# Reading an Antibody Interface, One Mutant at a Time

Target, a SiaC family regulatory phosphoprotein domain-containing protein from Cytophagales (possibly one domain of it): MKSIFIKQTNKSPEVNFNYDTGELKITGNSLVQNSYEFYTPLLEWIDDYVRAPKAKNTKVYIKVVYFTTDASGFFIKILKRLEQLAMANHLVIIKWYYEEGDVDMRETISMFKSLVPQLNLEPIVVKEVF
Starting antibody, heavy chain (HC) and light chain (LC) variable domains: VH: EVQLQQSGPELVQPGASVKISCKTSGYFFTFYKMHWVKQSHGKSLEWIGGIRLGDGETSYKQSFKDKATLTVDKSSSTAYMELNSLTSEDSAVYYCATSSFEYWGQGTLVTVSA VL: DILLTQSPAILSVSPGERVSFSCRASQSVQFFLHWFQQRINGSPRLLIEYVNALESGIPSRFSGSGSGTDFTLTINSVESEDIADYYCQQSYGPVYTFGSGTKLEIK

Predicted starting complex, target first:
Amino acid sequence: MKSIFIKQTNKSPEVNFNYDTGELKITGNSLVQNSYEFYTPLLEWIDDYVRAPKAKNTKVYIKVVYFTTDASGFFIKILKRLEQLAMANHLVIIKWYYEEGDVDMRETISMFKSLVPQLNLEPIVVKEVF
Amino acid sequence: EVQLQQSGPELVQPGASVKISCKTSGYFFTFYKMHWVKQSHGKSLEWIGGIRLGDGETSYKQSFKDKATLTVDKSSSTAYMELNSLTSEDSAVYYCATSSFEYWGQGTLVTVSA
Amino acid sequence: DILLTQSPAILSVSPGERVSFSCRASQSVQFFLHWFQQRINGSPRLLIEYVNALESGIPSRFSGSGSGTDFTLTINSVESEDIADYYCQQSYGPVYTFGSGTKLEIK
Repeated sequence: MKSIFIKQTNKSPEVNFNYDTGELKITGNSLVQNSYEFYTPLLEWIDDYVRAPKAKNTKVYIKVVYFTTDASGFFIKILKRLEQLAMANHLVIIKWYYEEGDVDMRETISMFKSLVPQLNLEPIVVKEVF
Repeated sequence: EVQLQQSGPELVQPGASVKISCKTSGYFFTFYKMHWVKQSHGKSLEWIGGIRLGDGETSYKQSFKDKATLTVDKSSSTAYMELNSLTSEDSAVYYCATSSFEYWGQGTLVTVSA
Repeated sequence: DILLTQSPAILSVSPGERVSFSCRASQSVQFFLHWFQQRINGSPRLLIEYVNALESGIPSRFSGSGSGTDFTLTINSVESEDIADYYCQQSYGPVYTFGSGTKLEIK
């Protein structure tokens, strides 16, 4: 199974999903017009990963200041898959970085936590995300 | 959003072949896969196989390896399934579906006349 | 191939009742278990992914539970629009399989 890397653009995040290390990174803003097109390959990669992860632990790093409403649905789908992996006795830690004073992102992360209560989703406050 | 439009019903003779199309309104991606599913009258759903639209990589249920051939035409955004050596046991509705089974075609009825 | 056995074959309930659909796998599928609805003359419709994740637009009266070999789909309060066949499907193995199906009748 191959790792996936997608270069950041002004409208889409960088994606670095490393199969060998179990380190999954999403960095940047999601302003893409077609979230289905951008995120479907990532969901398929996640489906294959959770079936047979190579690494013992999975560490996820999310550094996103803004994403569209339809992109939020794809983030929820990713989190739900990782929640199932975590419930199968695989250590999954998700660090979601947000800026101090960004009330909207803090509340969004809190809502996501309520949807995946078995997942270790850690909000990390920082002065600047990027 | 994503729409899957299948070709119309087929009435065919035993021993013939039929080719079913599934035209997408979506995009081709390296990881995007199209699945094909059989449903005989009054029976459950049976997965036939899938094809990755980006490179044509296929997977088949063993019982369909010699029955079905999956192909894709990227220029027309159309996936195809060809069924060969048809018998009455092949009479069914055939569906195409997206990678996550989130979107399904309307189904194509194939009737093999006795 | 992984066999999915659904029971019962037919469920007949009154509107407003709670109903549960059973799906049992011949071997563990871990959490790779999904649920579909098929109304008469319709295509299958994805209801739930990965045991308990509702698809967008699916009413909250639907829920899923289970793991390994035993899975349950529940409708908390059945409505007339829920008349349909229900199928479980596994994506754990290299060959995907669907369950035998359960028909829901409202009476």

Residues are numbered sequentially along each chain. The binding site is mostly helical, running from Y36 to R51 and from K77 to A88 on the target, with N34 in a loop beside it. It mixes acids (E37, E44, D47), bases (R51, K77, K80, R81) and greasy spots (P41, V50, L85, A88). The HC covers mainly the first stretch; the LC reaches across to the second.

The binding effects below are plausible, but they are predictions, drawn from computed structures and not from measurements.

## Where both chains meet the helices

Q: Is the mutant with HC Y32N, HC R52Y and LC E49D predicted to bind the target more tightly than the starting design does?

A: No, much less tightly, so the starting design stays. In it, HC Y32 (first loop, CDR-H1) packs on target Y36 and its backbone hydrogen-bonds to E44. HC R52 (CDR-H2) only grazes E44, while LC E49, a framework residue, forms salt bridges with K77 and R81. The mutant has no reliable predicted pose, so its new contacts can't be read. One possible factor is that aspartate is shorter than glutamate and may reach the two bases less well.

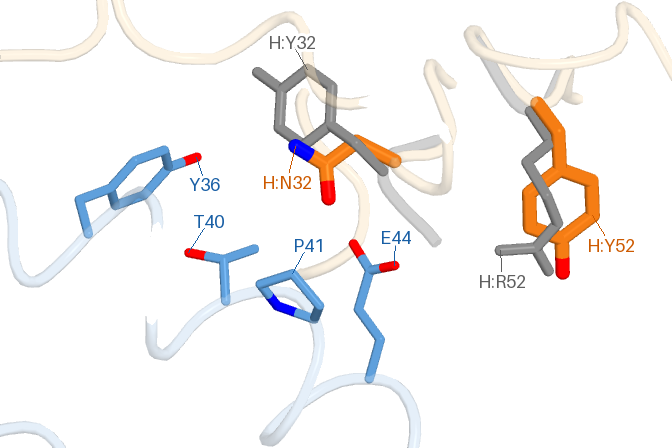
HC Y32N and R52Y near target residues Y36, T40, P41 and E44, with the old side chains in gray, the new ones in orange and the target in blue. Dashes in these pictures mark polar contacts in a single prediction; the text follows the consensus of the predictions, so the two can differ.

Q: I'd welcome your opinion on whether HC F29L, HC Y32F and LC F32Y together push the predicted affinity up or down.

A: Down, and by a lot; none of the three is kept. Before the change, HC F29 packs on E37 and P41, HC Y32 sits against Y36, and LC F32 (CDR-L1) packs on V50 and R51. Again the model can't settle on a pose. Y32F keeps the ring and loses only the hydroxyl, so a missing ring at that position can't be the whole story. The contacts don't say which substitution matters most.

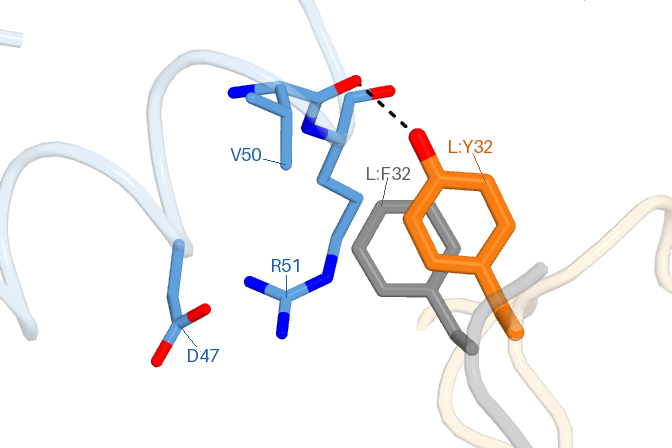
LC F32Y near target residues D47, V50 and R51.

## The HC loops around E37 and E44

Q: Is the pair HC F28T and HC F31N, both in CDR-H1, likely to make the binder stickier toward the target?

A: Yes, likely stickier, and both substitutions are carried forward. F28 has no steady contact with the target, whereas T28 hydrogen-bonds to E37 and packs on it. F31 packs on I4 and P41; N31 keeps only P41. Elsewhere, HC R52 gains a salt bridge with E44, T98 a hydrogen bond to Y36, and E102 packing on Y36. Threonine's polar side chain probably suits charged E37 better than phenylalanine does, though the pair is not separated here.

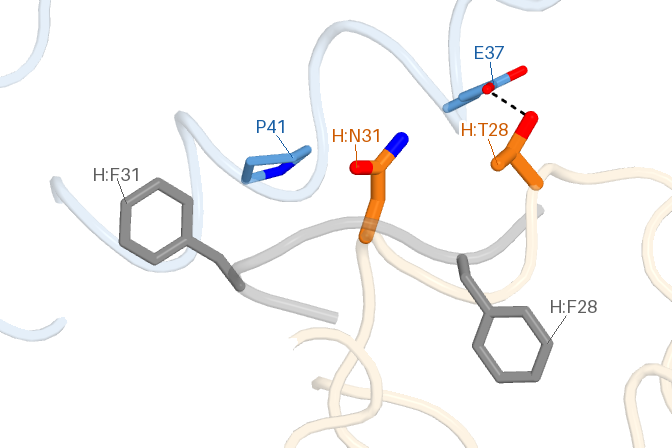
HC F31N and F28T near target residues E37 and P41.

Q: How would you describe the predicted impact of HC N31H, HC R52K and HC E102I on binding?

A: Negative, most likely, and the best design so far is unchanged. H31 still packs on P41, as N31 does. K52 loses the salt bridge that R52 makes with E44. In CDR-H3, E102 hydrogen-bonds to Y36 and packs on it, while I102 merely brushes K77. Isoleucine's side chain can't hydrogen-bond, which may explain part of the loss.

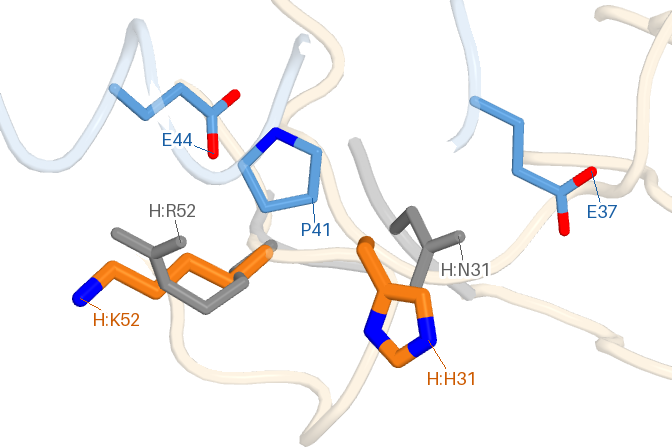
HC N31H and R52K near target residues E37, P41 and E44.

Q: Does the mutant with HC R52K, LC N52D and LC G93E bind more tightly, by prediction, than the best design so far?

A: No, less tightly, and nothing is carried forward. K52 again lacks the salt bridge to E44. LC N52 (CDR-L2) lightly touches K80 and Q84, and D52 actually gains a hydrogen bond to Q84. Position 93 (CDR-L3) has no steady contact either way. The lost HC salt bridge is the plainest suspect, but it is not tested alone.

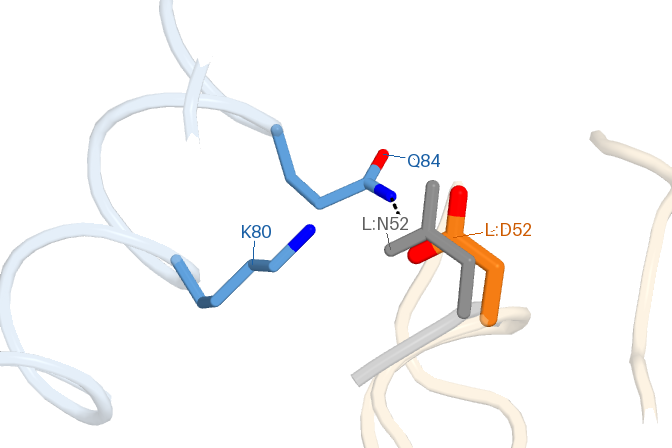
LC N52D near target residues K80 and Q84.

## Aromatic side chains and their neighbours

Q: I'd welcome your opinion on whether HC Y27M with LC F31L pushes the predicted affinity up or down.

A: Down, by a wide margin, so both are dropped. HC Y27 (CDR-H1) packs on Y36, and LC F31 (CDR-L1) packs on V50, Q84, L85 and A88. The mutant's pose is too uncertain to show what replaces these contacts. Leucine is smaller than phenylalanine and has no ring, so it may cover that LC patch less well.

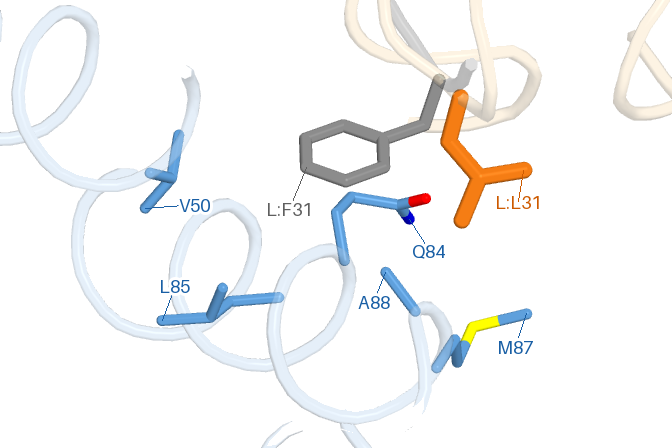
LC F31L near target residues V50, Q84, L85, M87 and A88.

Q: Is the mutant with HC Y32H, LC F31L and LC Y92M likely to be stickier toward the target?

A: No, likely far less sticky, and the best design so far stands. H32 keeps Y32's packing on Y36 and T40. L31 packs on Q84 and M87 and adds a backbone hydrogen bond to Q84, but gives up V50, L85 and A88. M92 (CDR-L3) loses Y92's backbone hydrogen bond to R51. HC R52 also loses its salt bridge with E44, and E102 its packing on Y36. The shrunken greasy contact at LC position 31 is a reasonable suspect, not a proven one.

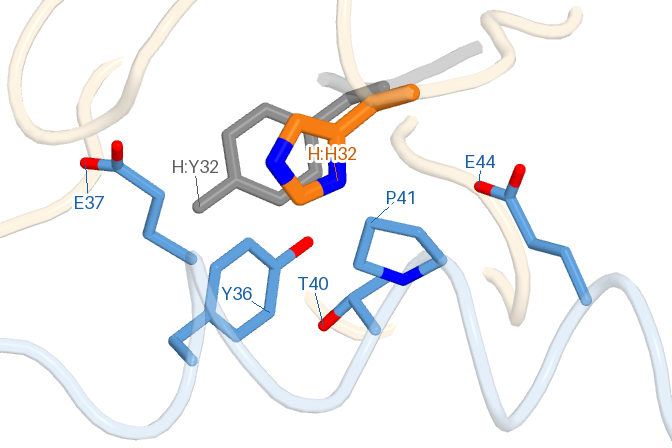
HC Y32H near target residues Y36, E37, T40, P41 and E44.

Q: How would you describe the predicted impact of HC Y32H, HC K33R and LC Y92A together?

A: Positive, most likely, and all three are carried forward. H32 now packs on Y36, E37, T40 and P41, and its side chain hydrogen-bonds to the backbone of E37. R33 keeps K33's backbone hydrogen bond to E44, then adds packing on E44 and a salt bridge with D48. A92 barely meets R51, and HC T98 loses its hydrogen bond to Y36. A positive arginine beside two acids makes chemical sense, though credit can't be divided among the three.

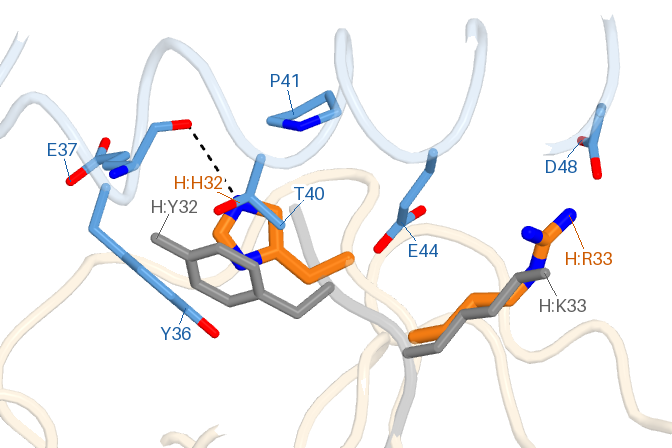
HC Y32H and K33R near target residues Y36, E37, T40, P41, E44 and D48.

Q: Does the mutant with HC Y103Q, LC F31S and LC V51P bind more tightly, by prediction, than the best design so far?

A: No, much less tightly, and none is kept. HC Y103 (CDR-H3) packs on Y36; Q103 has no steady contact. S31 hydrogen-bonds to Q84 and packs on it, but leaves V50, L85 and A88. P51 touches Q84 as faintly as V51 does. Nearby, LC Y50 and N52 lose hydrogen bonds to Q84. Small, polar serine probably makes a poor stand-in for phenylalanine on this greasy patch.

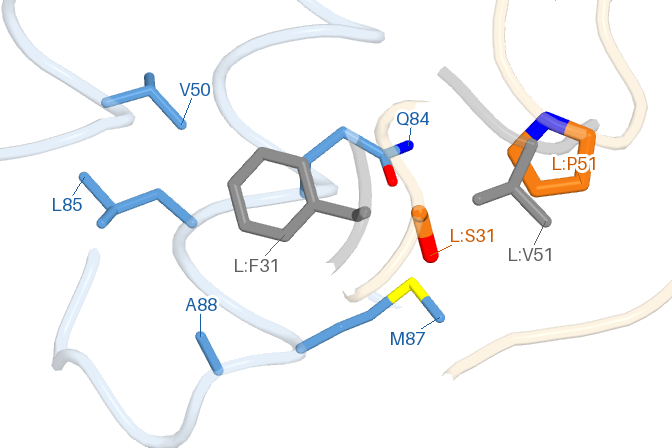
LC F31S and V51P near target residues V50, Q84, L85, M87 and A88.

## Around HC Y27

Q: I'd welcome your opinion on whether HC Y27W with HC R33I pushes the predicted affinity up or down.

A: Down, strongly, so Y27 and R33 both stay. Y27 packs on Y36, and R33 holds E44 and a salt bridge with D48. No trustworthy pose emerges for the mutant. Isoleucine carries no charge and can't form that salt bridge, which may contribute; the effect of tryptophan can't be judged separately.

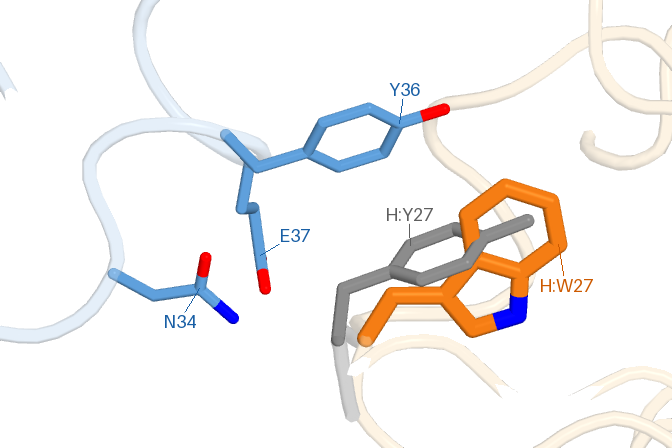
HC Y27W near target residues N34, Y36 and E37.

Q: Is the mutant with HC Y27R, HC S99T and LC Y50H likely to be stickier toward the target?

A: No, likely far less sticky, and it is set aside. R27 swaps packing on Y36 for a salt bridge with E37. T99 (CDR-H3) packs on T40 but loses S99's hydrogen bond to E44. LC H50 (CDR-L2) keeps its hydrogen bond to D47 and packing on R81, yet loses a backbone hydrogen bond to Q84. HC T28 also lets go of E37, and G26 of N34. One new salt bridge apparently doesn't repay these losses.

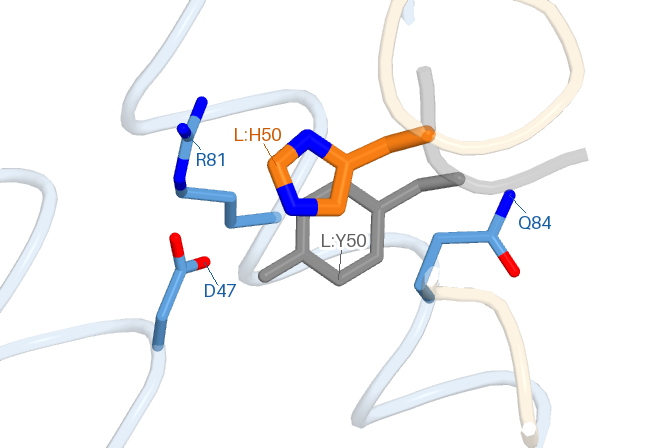
LC Y50H near target residues D47, R81 and Q84.

Q: How would you describe the predicted impact of HC Y27E and LC F31Y on binding?

A: Negative, most likely, and neither is carried forward. E27 only skims N34 and Y36. LC Y31 still packs on Q84, L85 and A88, and its side chain hydrogen-bonds to the backbone of V50. T28 and G26 lose the same hydrogen bonds as in the Y27R mutant, while F29 picks up packing on Y36 and E37. Since acid and base share those losses, losing tyrosine's packing may matter more than the sign of the charge.

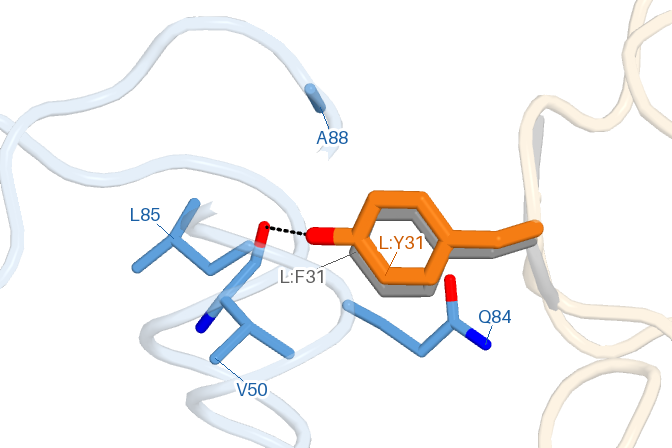
LC F31Y near target residues V50, Q84, L85 and A88.

## The HC third loop and the LC edge

Q: Does the mutant with HC T30I and LC S91N bind more tightly, by prediction, than the best design so far?

A: No, less tightly, and the best design so far remains. T30 (CDR-H1) lightly touches E37; I30 has no steady contact. LC N91 (CDR-L3) keeps S91's backbone hydrogen bond to R51. T28 loses its backbone hydrogen bond to E37, and H32 its packing there. A greasy isoleucine may sit poorly near charged E37.

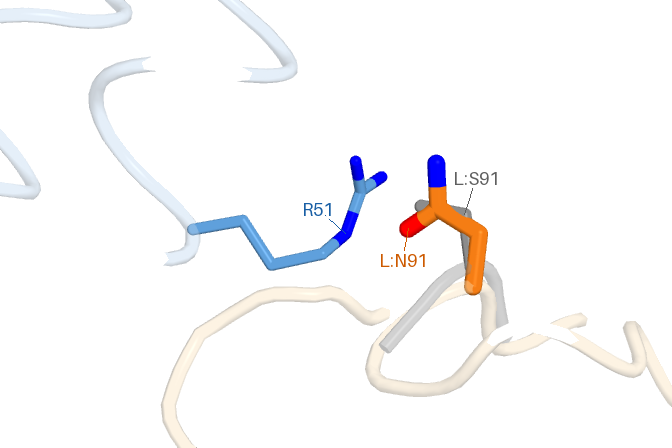
LC S91N near target residue R51.

Q: I'd welcome your opinion on whether HC S100P with HC Y103L, both in CDR-H3, pushes the predicted affinity up or down.

A: Neither direction, it seems, so the best design so far is kept as it is. P100 grazes D47 and R81 just as S100 does, and L103 touches Y36 only lightly. H32 loses packing on Y36 and E37, but R33 gains a salt bridge with E44, E102 one with K77, and T98 a hydrogen bond to Y36. The gains and losses may roughly cancel.

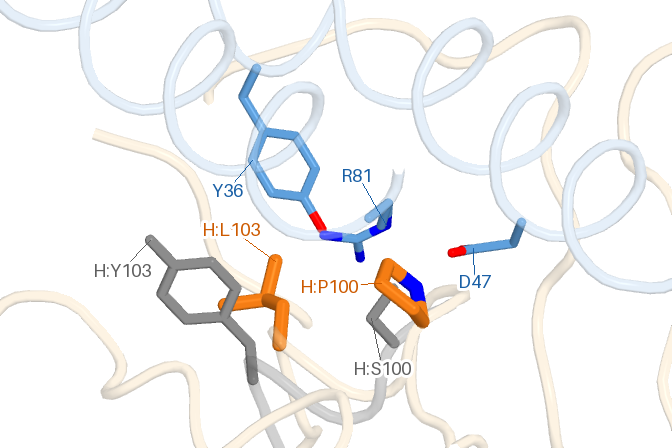
HC S100P and Y103L near target residues Y36, D47 and R81.

Q: Is the pair HC S100L and HC E102D likely to make the binder stickier toward the target?

A: Yes, likely stickier, and both substitutions are carried forward. S100 barely meets D47 and R81, whereas L100 packs on T40 and L43. D102 keeps E102's hydrogen bond to Y36 and its packing there. Greasy leucine meeting L43 is the likelier source of the gain, but the two are not tested apart.

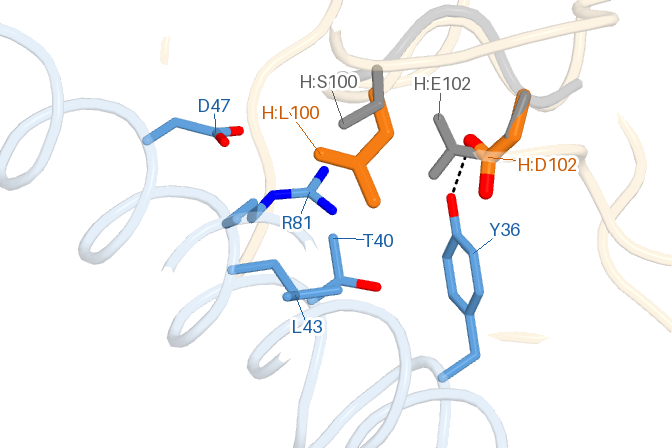
HC S100L and E102D near target residues Y36, T40, L43, D47 and R81.

Q: How would you describe the predicted impact of LC A53S and LC S91T on binding?

A: Negative, most likely, and neither is kept. A53 (CDR-L2) packs on K80, while S53 hardly reaches it. T91 keeps the backbone hydrogen bond to R51. The weaker K80 contact is the only visible change, and it may not be the full explanation.

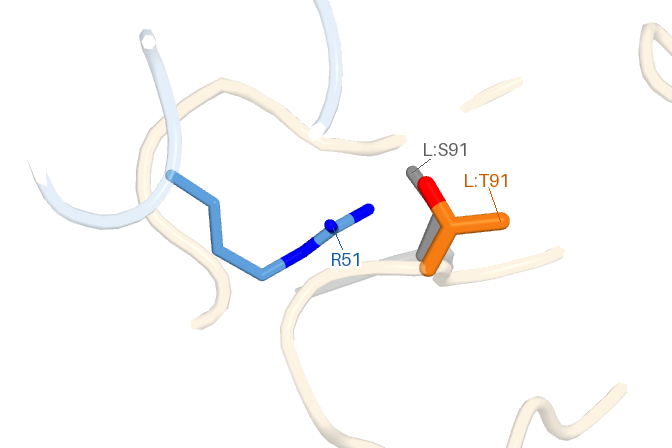
LC S91T near target residue R51.

## The whole interface

The overall best is the design carrying HC F28T, F31N, Y32H, K33R, S100L and E102D, plus LC Y92A. It is predicted to bind far better than the starting design.

Final design: VH: EVQLQQSGPELVQPGASVKISCKTSGYTFTNHRMHWVKQSHGKSLEWIGGIRLGDGETSYKQSFKDKATLTVDKSSSTAYMELNSLTSEDSAVYYCATSLFDYWGQGTLVTVSA VL: DILLTQSPAILSVSPGERVSFSCRASQSVQFFLHWFQQRINGSPRLLIEYVNALESGIPSRFSGSGSGTDFTLTINSVESEDIADYYCQQSAGPVYTFGSGTKLEIK

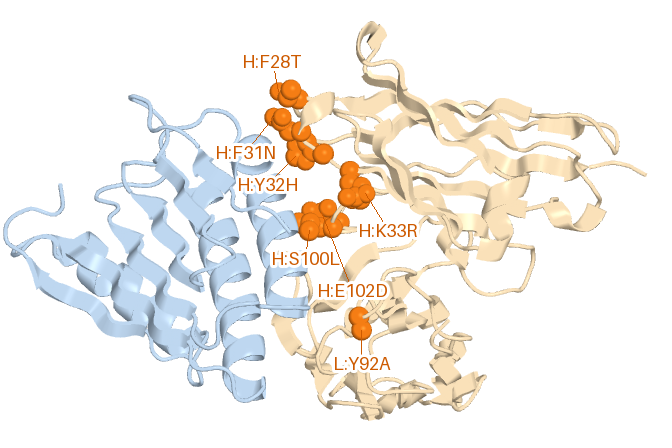
The whole final complex, with the target in pale blue, the binder in pale orange and the side chains that differ from the start as orange spheres.

## What this target wants from a binder

Around Y36 and E37, the predictions favor a polar, hydrogen-bonding residue at HC 28 and histidine at HC 32, although histidine also appears in a much weaker mutant alongside LC F31L. Tyrosine at HC 27 looks worth keeping: methionine, tryptophan, arginine and glutamate all come out behind, each with a partner substitution. An acid at HC 102 suits Y36, while HC 103 is less clear, since leucine is tolerated in one pair and glutamine falls within a much weaker trio.

Near E44 and D48, arginine is favored at HC 33. Arginine at HC 52 also looks safer than lysine, though neither arginine holds a steady contact in the final pose. At HC 100, a greasy leucine reaching T40 and L43 is favored.

On the LC side, F31 should stay a phenylalanine over V50, Q84, L85 and A88, as leucine, serine and tyrosine all appear in weaker mutants. E49 pairs with K77 and R81, and shortening it is a risk. S91 is best left alone, for reasons the contacts don't reveal. Above all, avoid giving up greasy cover on that patch, or trading Y27's packing for a charge. Because every mutant here combines substitutions, these are leanings to test one at a time.